The target was a putative Zn-ribbon and HTH transcriptional regulator from Ancylobacter.

Target sequence: MDLEERVLAIVGRSRGGLTVEAVSEAYAKDMEKDIKETLDRLSQEGQVNRNRGANGQPTTYHRAVIHRRGQSPASE

Starting minibinder: SAFRNLLRSAAEFGRSLSPEDRRRLVRGVRRRDADALNRFIRARAPGSTPTQLVAMLLVISSLMAQLGVDSPDLSERLARHVRRLVRAKRAAAQ

Computed backbone of the complex, before any changes:
């Protein structure tokens, strides 16, 4: 979804008017969600390994490492 | 970034409004008059890029916020109209 379509969707679903600051915040959240969904999908497909953080640390994503002799990559 | 360029276009549009045009937008917003606001946008569409059309929507949406207008119907009708204009501009450019 491109910039104009994304901004149109943000404004169109609002209950009332949005300040420029509110649109900026909503846009940033939409982009973060799309990035996370893409990374999670790539992890499920085996292209990326997902490491869920412990003790409140954030989730990290890493390039999948293929090990010889049947070693499975780490998964979620 | 493209988003910053959009915000800059919105600021430029807002500064370009005559006092009369600003009053028309205020009146249209207060009255929740989607047809009047869409006519205002459509009148400016032939000389506008897709980014400039969306910038007009941002200015009107910000005005709705400033005036405390809470109307999901108005928001939807304005966004739908601008989306149609943007898609028409893009189709004509191809």
């Amino acid at each position: 979804m491109d910039l104009e379509e994304r901004v149109l969707a943000i404004v169109g679903r609002s209950r009332g008017g949005l300040t420029v600051e509110a649109v900026s915040e909503a846009y940033a959240k939409d982009m973060e969600k799309d990035i996370k969904e893409t990374l999670d999908r790539l992890s499920q497909e085996g292209q990326v390994n997902r490491n869920r953080g412990a003790n409140g640390q954030p989730t990290t994503y890493h390039r999948a490492v293929i090990h010889r002799r049947g070693q499975s990559p780490a998964s979620e | 970034s493209a988003f910053r360029n959009l915000l800059r276009s919105a600021a430029e549009f807002g500064r370009s409004l005559s006092p009369e045009d600003r009053r028309r937008l205020v009146r249209g917003v207060r009255r929740r008059d989607a047809d009047a606001l869409n006519r205002f946008i459509r009148a400016r569409a032939p000389g506008s890029t897709p980014t400039q059309l969306v910038a007009m929507l941002l200015v009107i949406s910000s005005l709705m916020a400033q005036l405390g207008v809470d109307s999901p119907d108005l928001s939807e009708r304005l966004a739908r109209h601008v989306r149609r204009l943007v898609r028409a501009k893009r189709a004509a450019a191809q």

All structures and binding effects described here came from computation, and none was measured.

The first trial was A79E, in helix 5 of the binder, where the alanine only grazed target L8 and G12. It came out behind the starting design in the prediction. The glutamate lay against both residues, but binder S71 and S75 lost their hydrogen bonds to the target's loop, and binder M64 left target G16. A larger, charged side chain in this tight spot may have nudged the neighbouring contacts apart.

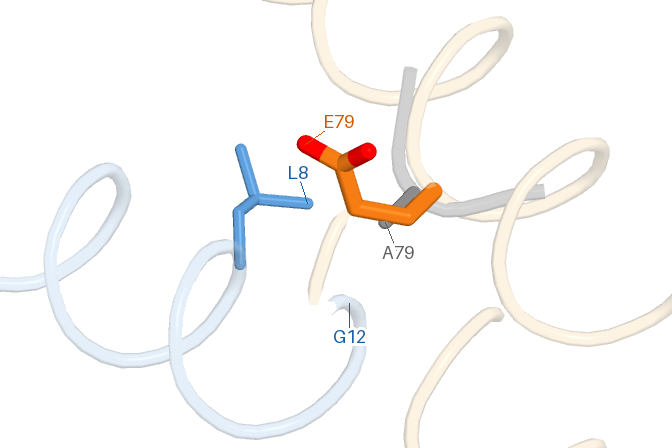
A79E beside target L8 and G12, with the old side chain in gray, the new one in orange and target residues in blue. Each close-up shows one of several predicted models, with close polar atoms joined by dashes; some don't hold up in repeat predictions, and the text doesn't count them.

Further back in the same helix, P72V replaced a proline that rested on target R15. This variant ranked worse than the baseline, the best design so far. Valine kept that contact and added a backbone hydrogen bond to R15, while binder D70 reached target G16. However, binder M64 lost G16, and binder S75 lost its bond to target S14. Proline's rigidity may have helped hold the start of the helix in place.

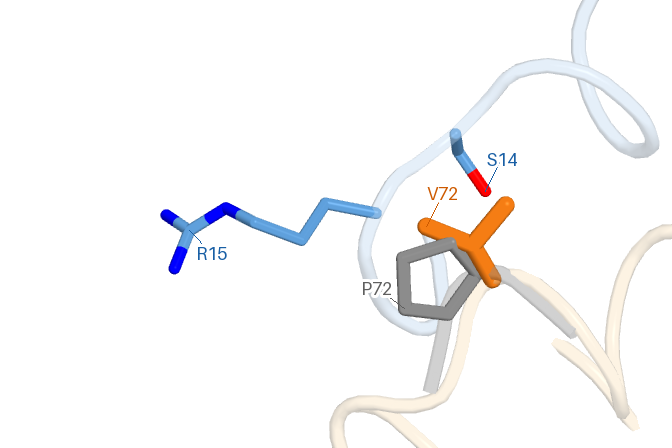
P72V with target S14 and R15.

A43S changed an alanine in binder helix 3 that had no stable contact with the target. The ranking stayed about level. Serine made no lasting contact either, so the added hydroxyl presumably had little bearing on the interface.

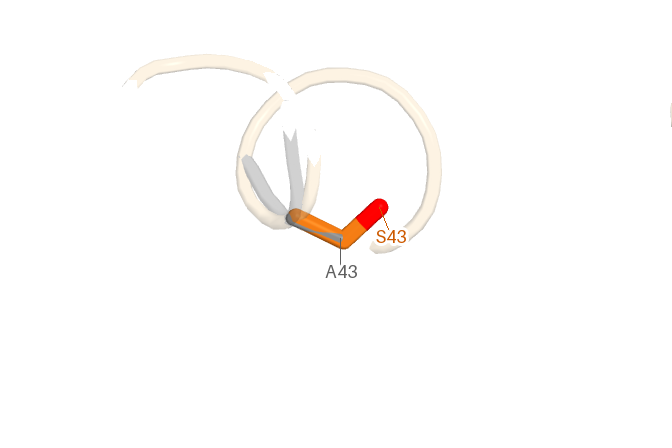
A43S, with no target residue near enough to draw.

In binder helix 4, L58F replaced a leucine nestled against target V7 and V23. The design fell far behind in the prediction, and the complex could no longer be modelled with confidence. Both side chains are hydrophobic, so the likely trouble was shape: a broad, rigid ring may not fit where leucine met the two valines.

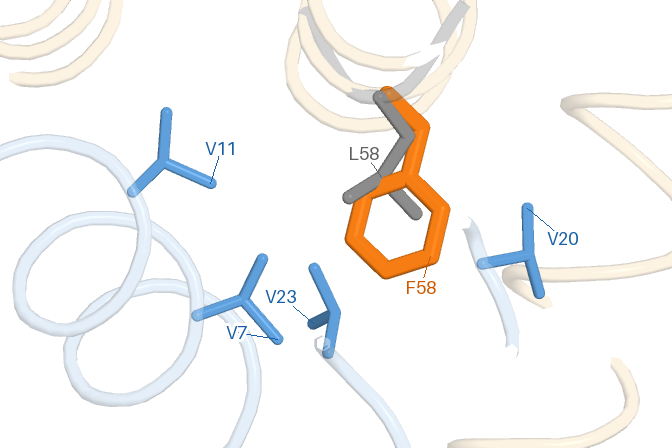
L58F among target V7, V11, V20 and V23.

Near the beginning of binder helix 1, A2M lengthened a residue that just brushed target L3. It ranked worse. Methionine made the same glancing contact as alanine, and the contacts did not explain the drop.

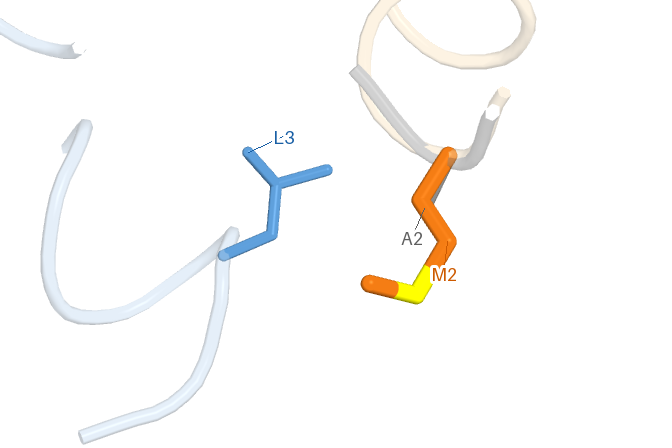
A2M next to target L3.

The next trial, T51S, removed a methyl group from a threonine in binder helix 4 that hydrogen-bonded to target E4. This one came out ahead in the prediction and became the baseline. Serine kept the bond, so no new contact accounted for the gain. Perhaps the smaller, unbranched side chain presented its hydroxyl to the carboxylate more easily.

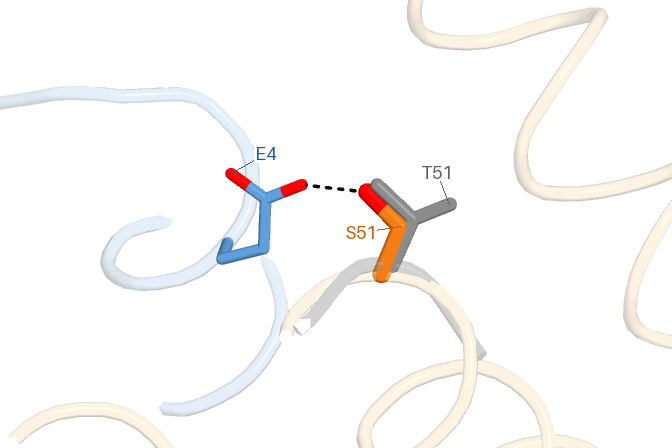
T51S with target E4.

With S51 in place, F3D exchanged a phenylalanine in binder helix 1 for aspartate. The ring had spread across target L3, V7, V23, S24 and Y27. The variant ranked far worse, and no reliable bound arrangement emerged. A short, charged side chain probably could neither cover this mostly hydrophobic patch nor make up for the water it would have to shed there.

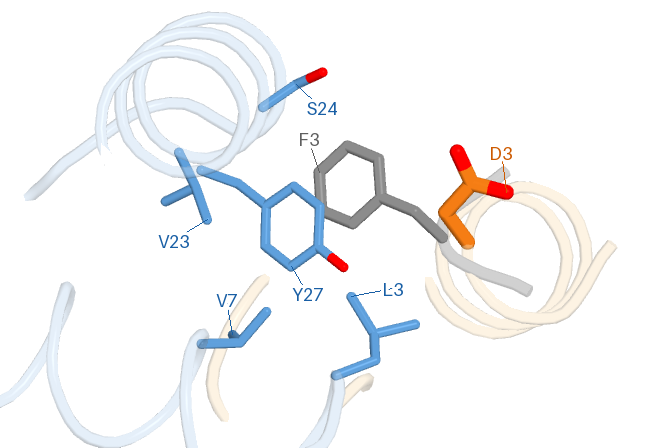
F3D with target L3, V7, V23, S24 and Y27.

A79E was then tried on the S51 baseline, where the alanine still lightly touched target L8 and G12. It came out behind in the prediction. As before, glutamate pressed against both, and binder S75 lost its hydrogen bond to target S14. The repeat suggested that extra bulk here disturbed the nearby hold on the target's loop.

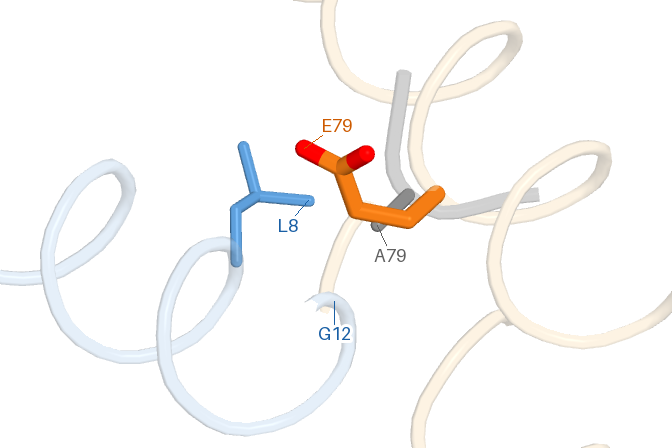
A79E on the S51 baseline, with target L8 and G12.

R83V, in binder helix 5, replaced an arginine that lay along target E5 and L8 and formed a salt bridge with E5. The result ranked far worse. Valine kept only the contact with L8, and binder R87 also lost its salt bridge to E5. The lost charge, the shorter reach and valine's poor fit to helices could each have contributed, and this trial did not separate them.

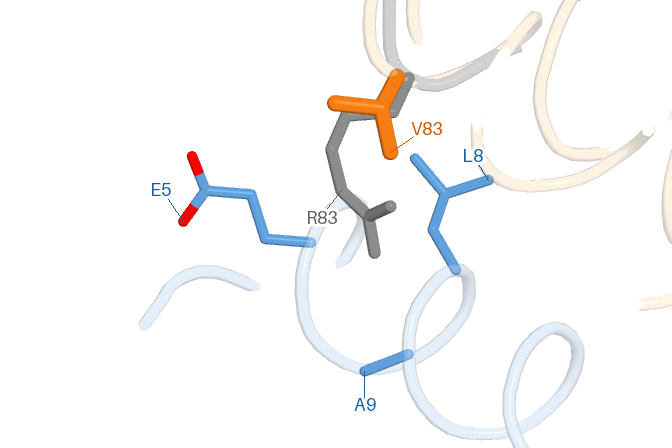
R83V with target E5, L8 and A9.

In the same helix, S75N put an amide in place of a serine that hydrogen-bonded to target S14. It ranked better and was carried forward alongside S51. Asparagine bonded to the backbone of both S14 and G16 in the target's loop, and binder D70 gained a contact with G16. An amide reaches farther than a hydroxyl and can both donate and accept hydrogen bonds, which likely suited the exposed backbone of this glycine-rich loop.

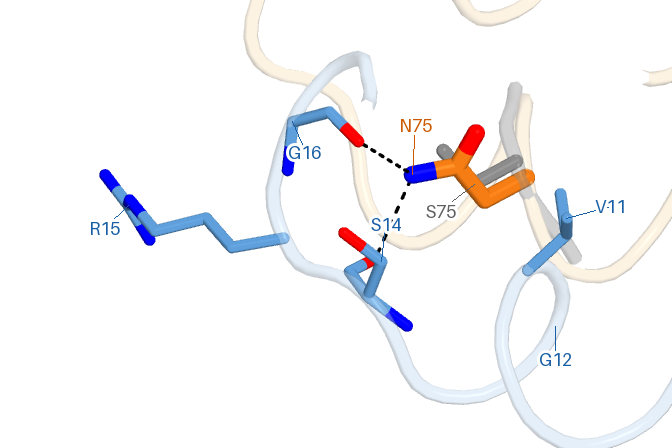
S75N with target V11, G12, S14, R15 and G16.

On the baseline carrying S51 and N75, A79E again replaced the alanine skimming target L8 and G12. This time it came out far behind in the prediction. Glutamate found no steady partner, binder R83 came away from target E5, and both R83 and binder R87 lost their salt bridges to it. The details differed between backgrounds, but each time this substitution disrupted contacts elsewhere, suggesting that the position tolerated its size or charge poorly.

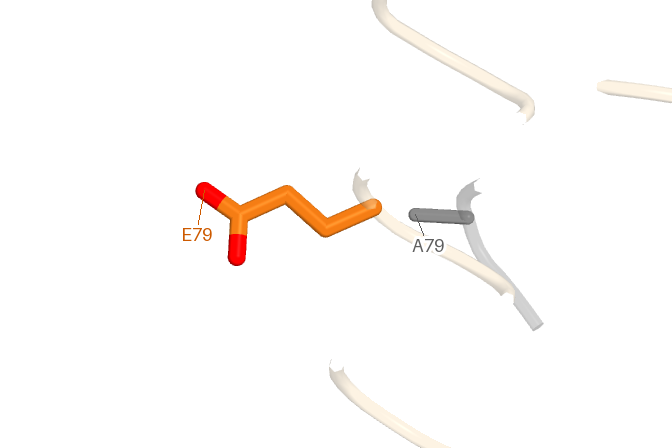
A79E with the old binder laid onto the new pose, and no target residue near enough to draw.

E76Q removed the charge from a glutamate in binder helix 5 that scarcely reached target G12. It ranked about the same, and the baseline was kept. Glutamine touched G12 just as lightly, while binder N75 picked up a contact with target V11. Charge at this peripheral position seemed to matter little.

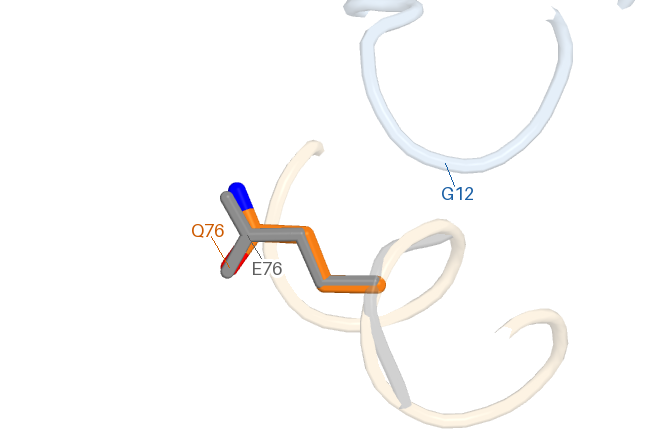
E76Q near target G12.

R87E reversed a charge farther along that helix, where the arginine formed a salt bridge with target E5. The prediction put it roughly even with the baseline, and it was not adopted. Yet the glutamate made no stable contact, and binder R83 lost both its packing and its salt bridge with E5. These pairings were apparently dispensable, perhaps because water competes well for exposed charges. That also made lost salt bridges an incomplete explanation for the large drops with R83V and A79E.

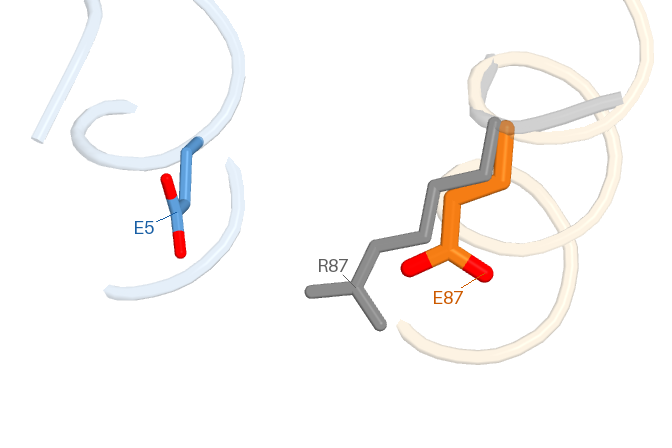
R87E with target E5.

Back in binder helix 4, V54N replaced a valine seated against E4, V7 and L8 on the target's first helix. It ranked far worse, with no trustworthy model of the complex. Asparagine is similar in size, so polarity was the likely problem: the target's valine and leucine side chains offer an amide no hydrogen-bonding partners.

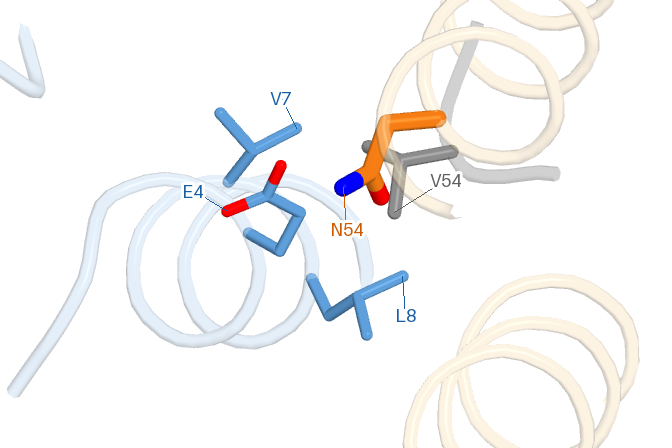
V54N with target E4, V7 and L8.

V54E put glutamate in place of that same valine, against target E4, V7 and L8. The design came out far behind in the prediction, and its position on the target was uncertain. Repulsion from target E4 may have added to the cost, but the neutral amide had also fared badly. The simplest reading of both trials was that this site needed a nonpolar side chain.

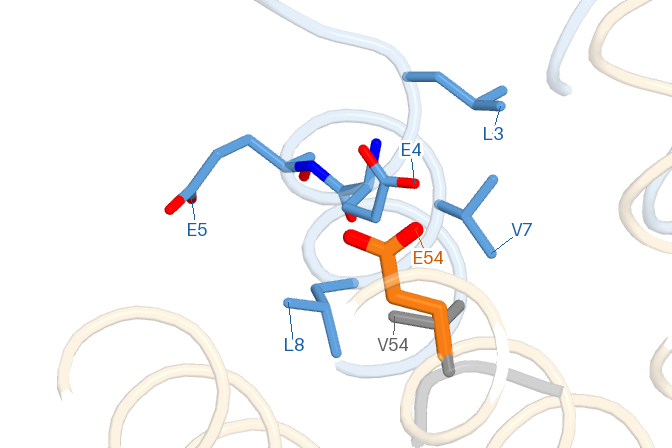
V54E laid onto the earlier design's pose, with target L3, E4, E5, V7 and L8.

One turn along the helix, L57V shortened a binder leucine that leaned on target V11. The ranking hardly moved, so the leucine stayed. Valine touched target L8 as well as V11, and binder N75 also reached V11, while binder R83 lost L8. The hydrophobic packing seemed to have been redistributed with little net effect.

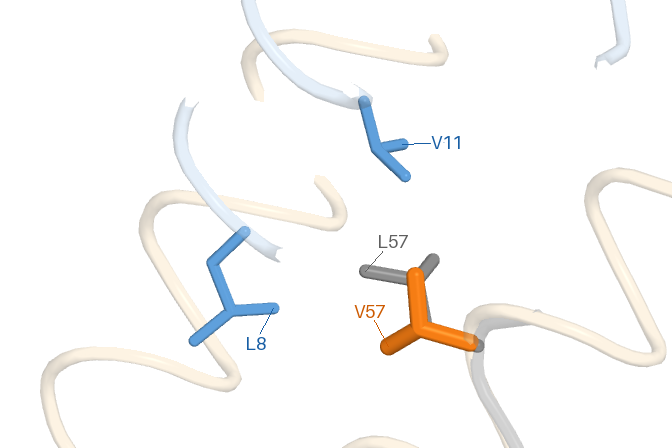
L57V with target L8 and V11.

A65K, toward the end of binder helix 4, replaced an alanine lying against target G17 and L18. It finished about level in the prediction and was not kept. Lysine contacted target G17 and T19 instead, and binder M64 lost its contact with G17. At this edge of the interface, the flexible chain could probably keep its charge in water.

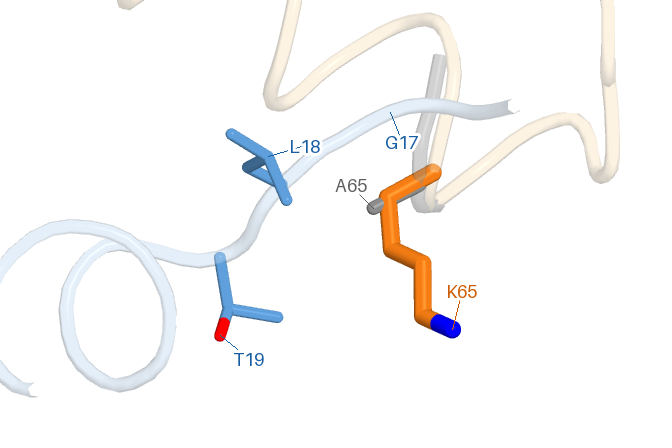
A65K with target G17, L18 and T19.

The best design overall carried T51S and S75N, and it ranked far better than the starting design, with a confidently predicted interface.

Final minibinder: SAFRNLLRSAAEFGRSLSPEDRRRLVRGVRRRDADALNRFIRARAPGSTPSQLVAMLLVISSLMAQLGVDSPDLNERLARHVRRLVRAKRAAAQ

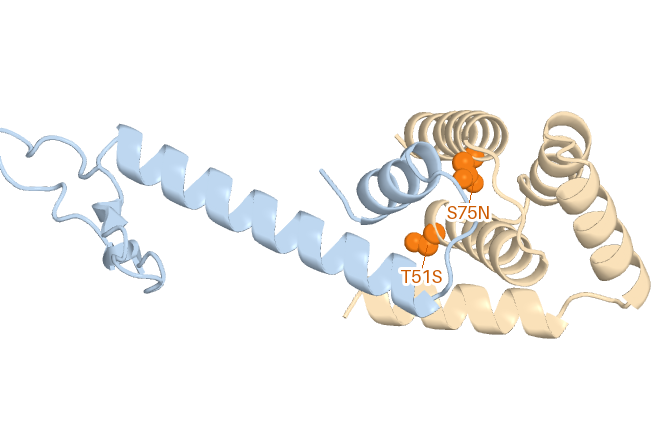
The final complex, with the target in pale blue, the binder in pale orange and the side chains changed from the start as orange spheres.

What the predictions favored against this target was, above all, a closely fitted hydrophobic core. Binder position 3 called for a large nonpolar group, here phenylalanine, over target L3, V7, V23, S24 and Y27. Position 54 suited a compact nonpolar residue against target V7 and L8, and position 58 preferred leucine to an aromatic ring against target V7 and V23. Position 57, on target V11, accepted leucine or valine. Binder L6, L7 and V82 extended this modelled surface, though they were never varied.

Around that core, the predictions favored modestly sized hydrogen-bonding groups: serine at binder position 51 for target E4, and asparagine at 75 for the backbone of target S14 and G16. Binder S61 and S71, both untested, also bonded to that loop, at target L18 and R15, and proline was preferred to valine at binder position 72. Binder R83, R87 and R90 faced the target's acidic D2, E4 and E5. Arginine was strongly favored over valine at 83, whereas the charge at 87 could be reversed with little effect. Binder positions 43, 65 and 76 also tolerated the substitutions tried.

The changes to avoid, by these predictions, were polar or charged residues in the hydrophobic core, a bulky ring at binder position 58, and replacing the small alanines with glutamate at 79 or methionine at 2.